Scientist: The target is an excinuclease from Kurthia zopfii, possibly a single domain of it, and the binder is a nanobody.

Target sequence: MNKRFKITKLDEQQNPTLTLEQCKEYFGTMPDFTYEDAFISKNKEGVTMTIKGDFFMWQIQDVSFPFRFFDGEIYVAVSHPIIMEKVQEIAGDLQAEFIEG

Starting nanobody: QVQLVETGGGLVQAGGSLRLSCAASGSTSSIDLYGWFRQAPGKEREFVATILRIDGKTYYADSVKGRFTISRDNGKNMVYLQMHSLKPEDTAIYYCAAGRLSSDQSLITDDYWGQGTQVTVSS

Structure prediction before any mutation:
Amino acid sequence: MNKRFKITKLDEQQNPTLTLEQCKEYFGTMPDFTYEDAFISKNKEGVTMTIKGDFFMWQIQDVSFPFRFFDGEIYVAVSHPIIMEKVQEIAGDLQAEFIEG
Amino acid sequence: QVQLVETGGGLVQAGGSLRLSCAASGSTSSIDLYGWFRQAPGKEREFVATILRIDGKTYYADSVKGRFTISRDNGKNMVYLQMHSLKPEDTAIYYCAAGRLSSDQSLITDDYWGQGTQVTVSS
Repeated sequence: MNKRFKITKLDEQQNPTLTLEQCKEYFGTMPDFTYEDAFISKNKEGVTMTIKGDFFMWQIQDVSFPFRFFDGEIYVAVSHPIIMEKVQEIAGDLQAEFIEG
Repeated sequence: QVQLVETGGGLVQAGGSLRLSCAASGSTSSIDLYGWFRQAPGKEREFVATILRIDGKTYYADSVKGRFTISRDNGKNMVYLQMHSLKPEDTAIYYCAAGRLSSDQSLITDDYWGQGTQVTVSS
């Protein structure tokens, strides 16, 4: 089953503290990520949607998987354990937590 | 259309080594990744290691990093898991898997599974 996870770094008042600038700096050091301001999504019926947002696209061979920054947190769909290993790497590097949800 | 057969399991003492093999046959040109999973009695199947077919990049569960190495034979449809410094916690049935990448659905899947090979690590 696919699970959604978020990477978050909370202050003492439980507010998310990651900024887009910090994420751009961090992911900019990683050769397997590219930043995009939109993501093209396709459903099972083949309907295409363009979603505007802040996307850090993880490149695996010829395929990309979105890590979306939104409102102080990074969101990712986890369909396979190698994505989860990447989530854990990013959370560790950012000194952040990862939470299902 | 892809068949996977694991071999090389057995009984080994803690601290020992084993090498597992997985022979892939059939329509293997459609496969993007090969992996090893394991399942201990009463536990969920857990990820061990993955190797990408084209660029050869590898990924490991934290519990096996530095101890296990996944590899493929160049020009053969063989996948290996070299295991060193085995612990009783590594006792499980080990499964070979073959899967695909789909960016338009943001999915990585394991579509084919072997029957498994037992690894037992005695203390």

Where do the two meet?

Colleague: At a site made of strands, loops and a helix. Numbering each chain sequentially, without an antibody scheme, the binder's CDR2 lies against target I60 and Q61, and its framework against target P81, I82 and E85. CDR3 reaches from target V63 and F65 to H80 and I83. All structures and outcomes here come from computation, not laboratory measurement.

Scientist: What happens in the first trial, with binder substitutions L52F, I54L and D110Y?

Colleague: The variant scores far below the start. Originally L52 rests on target I60 and Q61, I54 also meets Q61, and D110 hydrogen-bonds to target H80. The variant cannot be placed reliably, so no new contacts explain the drop.

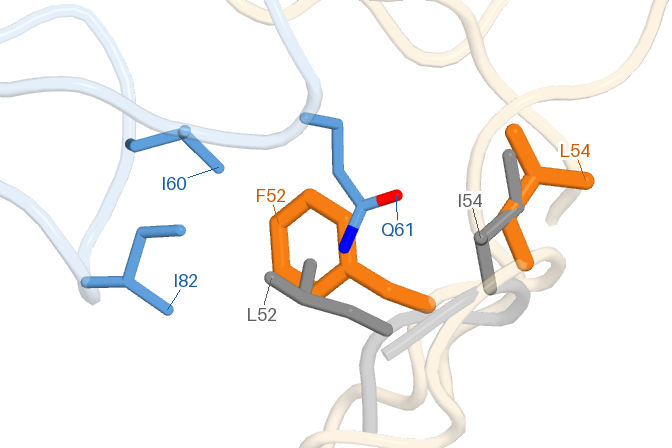
Binder substitutions L52F and I54L near target I60, Q61 and I82, with old side chains gray, new ones orange and target residues blue. In every panel, a dashed line is a polar contact in that particular model; some don't hold up in repeat predictions, and the text doesn't count them.

Scientist: And T50S, L52V and L107F?

Colleague: They are predicted to weaken binding greatly. T50 and L52 contact target I82 and I60 respectively, and both shrink, while L107, which only grazes the target, grows. Lost packing is plausible, but the resulting pose is uncertain.

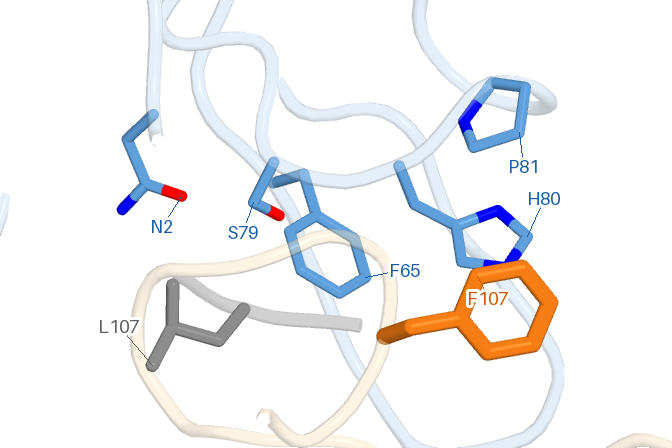
L107F, superimposed on the earlier design's pose, near target N2, F65 and S79.

Scientist: What about D55Q, S103G and S106Q?

Colleague: This is a better predicted binder and becomes the best design so far. Q55 keeps the backbone hydrogen bond to target Q61, and G103 largely lets go of target V63. The longer Q106 trades target F65 for F39 and P66. That reach may help, though the three effects cannot be separated.

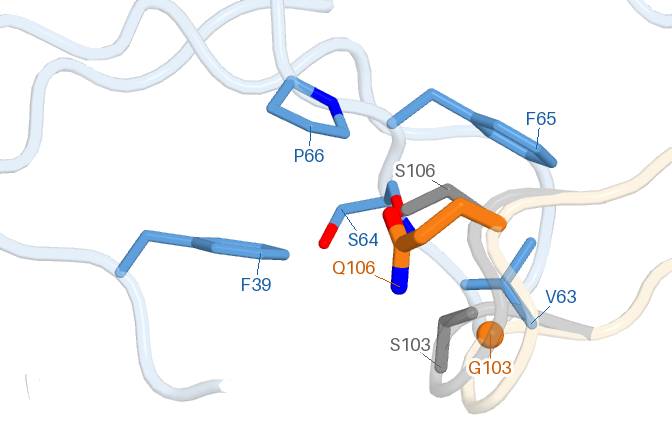
S106Q and S103G beside target F39, V63, F65 and P66.

Scientist: From there, how do S102G, G103E and L107E fare?

Colleague: They are predicted to destabilize the complex severely. All three positions previously just brush target V63 or F65. Burying glutamates by these nonpolar residues could be costly, but there is no dependable pose to check.

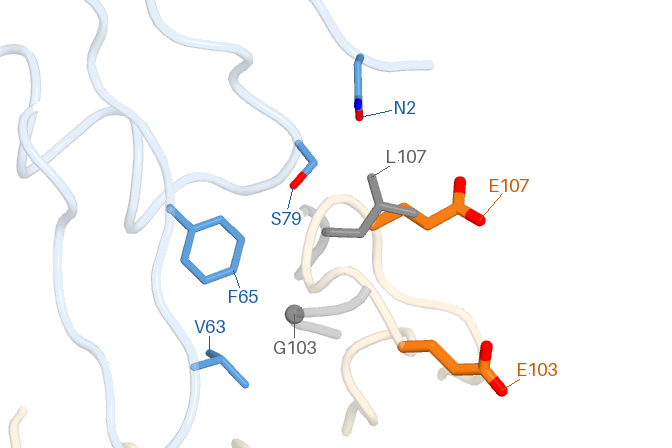
G103E and L107E, overlaid on the earlier design's pose, near target N2, V63, F65 and S79.

Scientist: Suppose the substitutions are S102M and D110I.

Colleague: The pair scores above the best design so far and is carried forward. M102, like the serine, hardly meets target F65, and I110 gives up the hydrogen bond to target H80. Elsewhere, binder T50, L101 and L107 gain contact with target H80, F65 and N2 respectively, while binder F37 and Y59 leave target P81 and W58. The benefit may lie in that wider resettling.

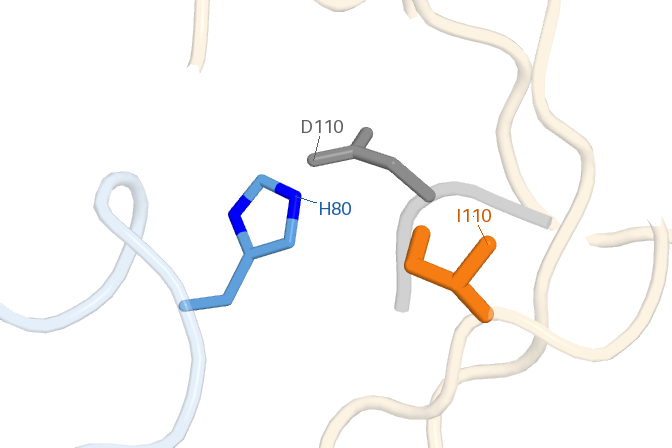
D110I next to target H80.

Scientist: What comes of L107M, I108L and I110Y?

Colleague: A far poorer predicted binder, with no settled placement. Beforehand, L107 meets target N2, I110 skims target H80, and I108 nestles among target F65, H80, I82 and I83. That hollow may be sensitive to side-chain shape, although the other substitutions could be responsible.

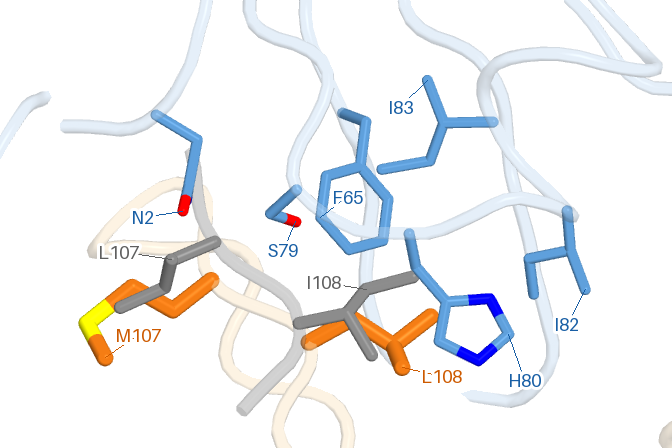
I108L and L107M among target N2, F65, H80, I82 and I83.

Scientist: And G103S alone, restoring the original serine?

Colleague: It scores far below the best design so far. Serine presses on target V63, which glycine only skirts, but binder D104 loses its backbone pairing with target K42, and binder L101 and L107 lose contacts too. Glycine's flexibility probably permits a loop shape that serves its neighbours.

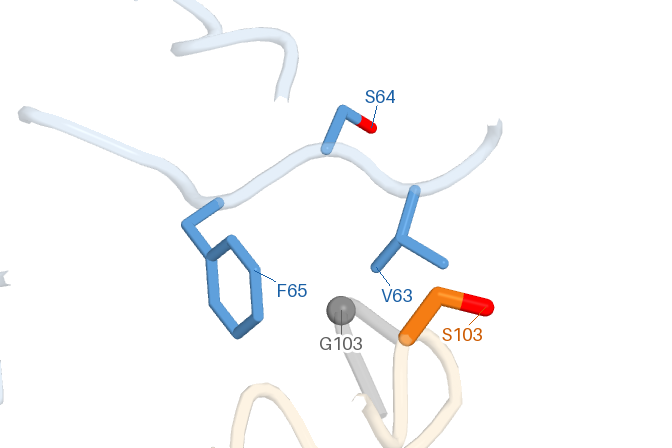
G103S beside target V63, S64 and F65.

Scientist: How does the trial with D104S, Q106N and L107G turn out?

Colleague: It is predicted to weaken binding sharply. Position 104 switches its backbone pairing from target K42 to S64 and settles on target F39 and P66. The shorter N106 loses those two residues and finds no stable partner, while G107 leaves target N2. The rearranged loop apparently fits less well.

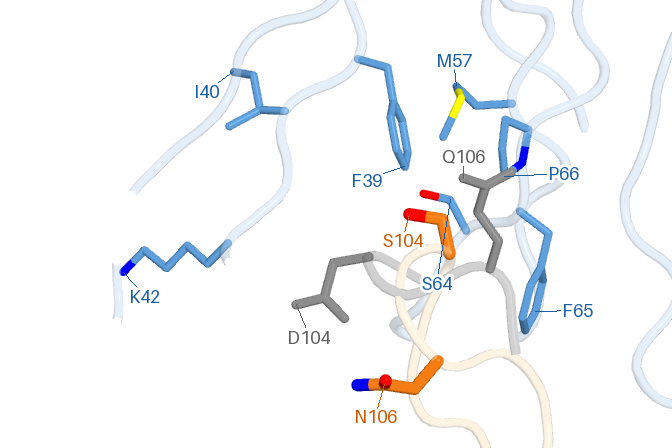
D104S and Q106N near target F39, K42, S64 and P66.

Scientist: What does I54S do?

Colleague: It gives a much poorer predicted binder. Serine retains both the packing and the backbone hydrogen bond with target Q61, so local contacts do not explain this. Lost nonpolar bulk may matter, as may binder D62 now approaching the similarly negative target E85.

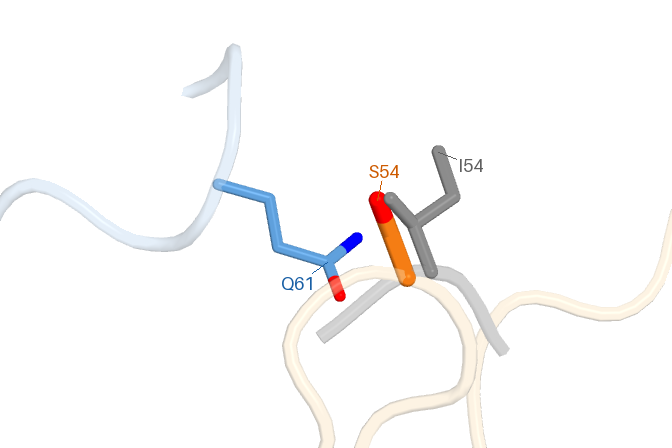
I54S beside target Q61.

Scientist: And M102S, Q105S and Q106G together?

Colleague: They score far below the best design so far. Position 102 stays marginal, but 105 loses its hold on target K42, and 106 now merely brushes target F39 and P66, without its backbone hydrogen bond to target N2. The small replacements seem unable to span the gaps the glutamines fill.

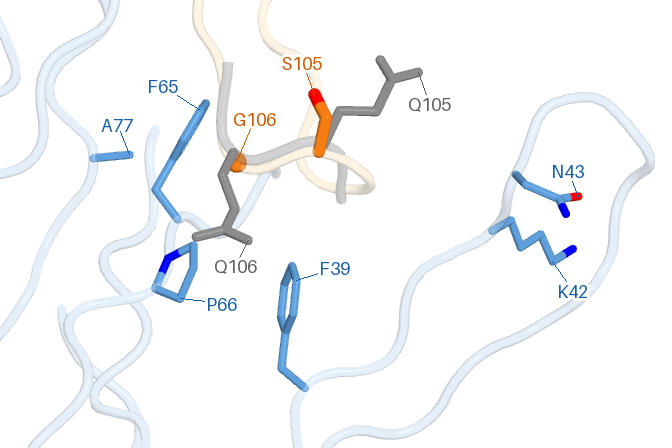
Q106G and Q105S near target F39, K42 and P66.

Scientist: What is the effect of T50L, Y59W and I108Q?

Colleague: They are predicted to destabilize the complex greatly. All three original residues lean on target I82. Enlarging two and making the third polar could spoil that cluster, though the variant's placement is too uncertain to say.

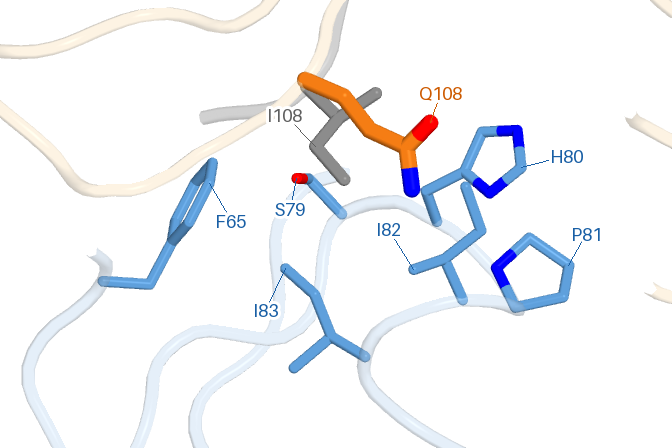
I108Q, mapped onto the earlier design's pose, among target F65, H80, I82 and I83.

Scientist: How about L107N by itself?

Colleague: That is predicted to weaken binding substantially. Leucine lies against target N2, whereas asparagine hydrogen-bonds to target S79. The new bond presumably fails to repay the lost packing and the cost of stripping water from an amide.

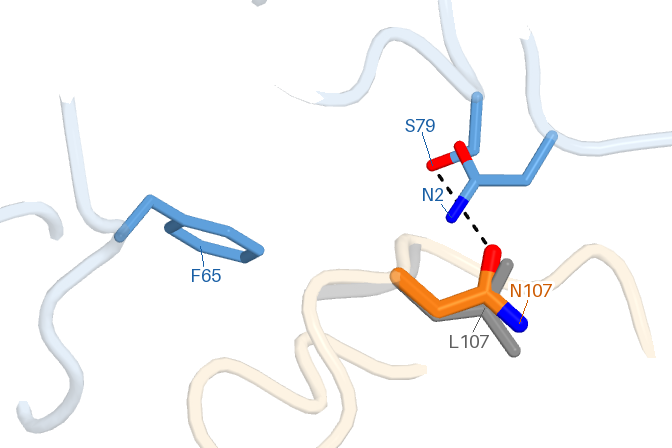
L107N near target N2, F65 and S79.

Scientist: And D32Y, Q106A and I108Y?

Colleague: The result is a far poorer predicted binder, without a trustworthy pose. D32Y removes a negative charge near target D62, but alanine lacks Q106's reach toward target F39 and P66, and tyrosine may overfill the space around binder I108. No single culprit emerges.

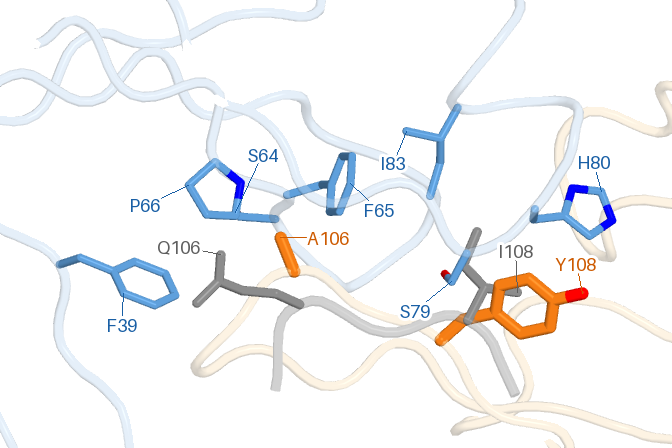
Q106A and I108Y near target F39, F65, P66, H80 and I83.

Scientist: What if I54T accompanies G103S?

Colleague: The pair scores far below the best design so far. T54 keeps the backbone hydrogen bond to target Q61 but stops packing there. S103 again meets target V63 while binder D104 loses its pairing with target K42, echoing G103S alone.

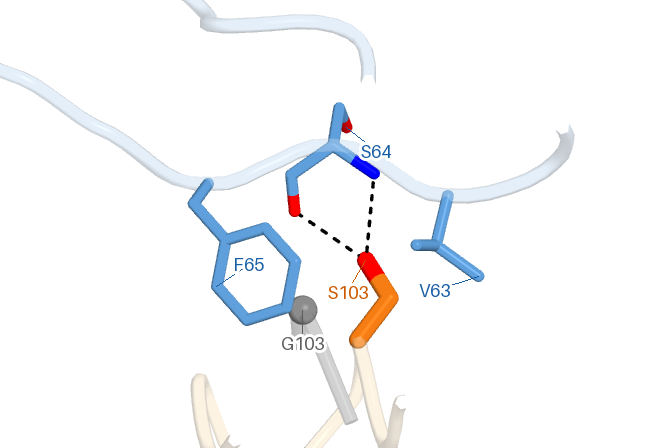
G103S with target V63, S64 and F65.

Scientist: What does L101I do?

Colleague: It is predicted to strengthen binding, and it is kept. Isoleucine holds on to target I60 and V63 but drops leucine's contacts with target Q61 and F65. Binder I108 also leaves F65, while binder D32 gains a backbone hydrogen bond to Q61. Branching nearer the backbone may seat the surrounding loops better.

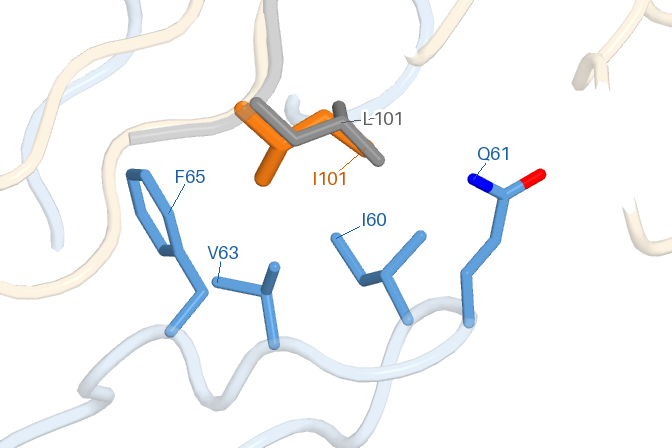
L101I among target I60, Q61, V63 and F65.

Scientist: And L52F with L107S on that design?

Colleague: They are predicted to destabilize the complex markedly. F52 adds target I82 to its contacts with I60 and Q61, and position 107 stays peripheral. However, binder D32 loses its bond to target Q61, and binder T50 leaves target H80. Despite new packing elsewhere, the ring may displace its neighbours, or serine may loosen CDR3.

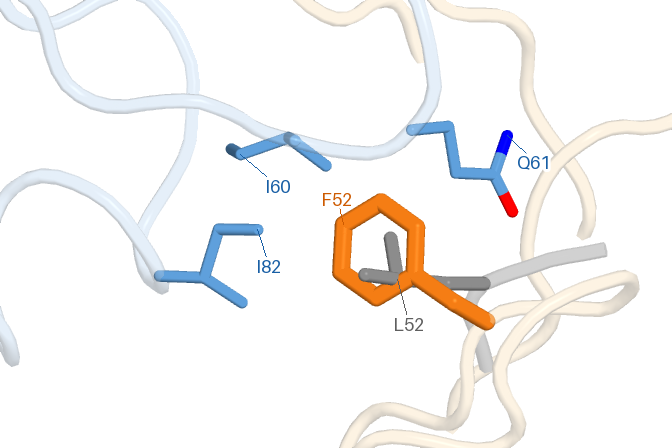
L52F beside target I60, Q61 and I82.

Scientist: Which design is best overall?

Colleague: The one carrying D55Q, L101I, S102M, S103G, S106Q and D110I, which scores far above the start.

Final sequence: QVQLVETGGGLVQAGGSLRLSCAASGSTSSIDLYGWFRQAPGKEREFVATILRIQGKTYYADSVKGRFTISRDNGKNMVYLQMHSLKPEDTAIYYCAAGRIMGDQQLITIDYWGQGTQVTVSS

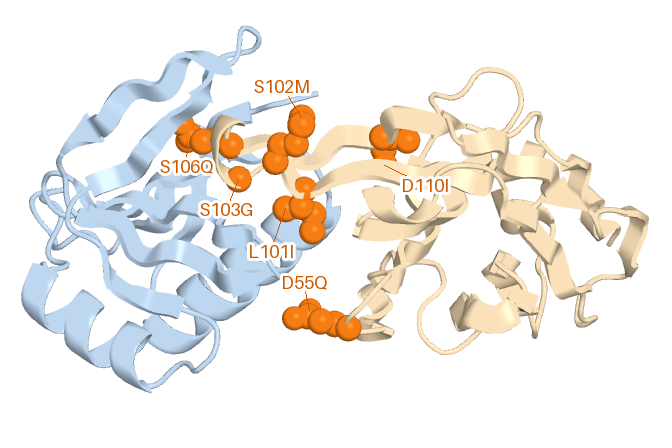
The final complex, with the target pale blue, the binder pale orange and side chains that differ from the start as orange spheres.

Scientist: So what does this target want from a binder?

Colleague: The predictions favor medium-sized aliphatic side chains on its nonpolar patches: binder L52 and I101 on target I60, with I101 also on V63, and binder I108 on target I82 and I83. Binder F47, T50, Y59 and I110 cover the stretch from target H80 to E85. Backbone hydrogen bonds tie binder D32 and residues 53 to 55 to target Q61, binder D104 to target K42, and binder I108 to target S79. Long glutamines at binder 105 and 106 reach target K42, F39 and P66.

The clearest evidence, from single substitutions, favors isoleucine at binder 54 and 101, glycine at 103 and leucine at 107. It argues against serine at 54 or 103 and asparagine at 107, even when a new contact appears. More tentatively, the combined trials disfavor aromatic rings at 52, 108 or 110, glutamates at 103 and 107, and shortening Q106.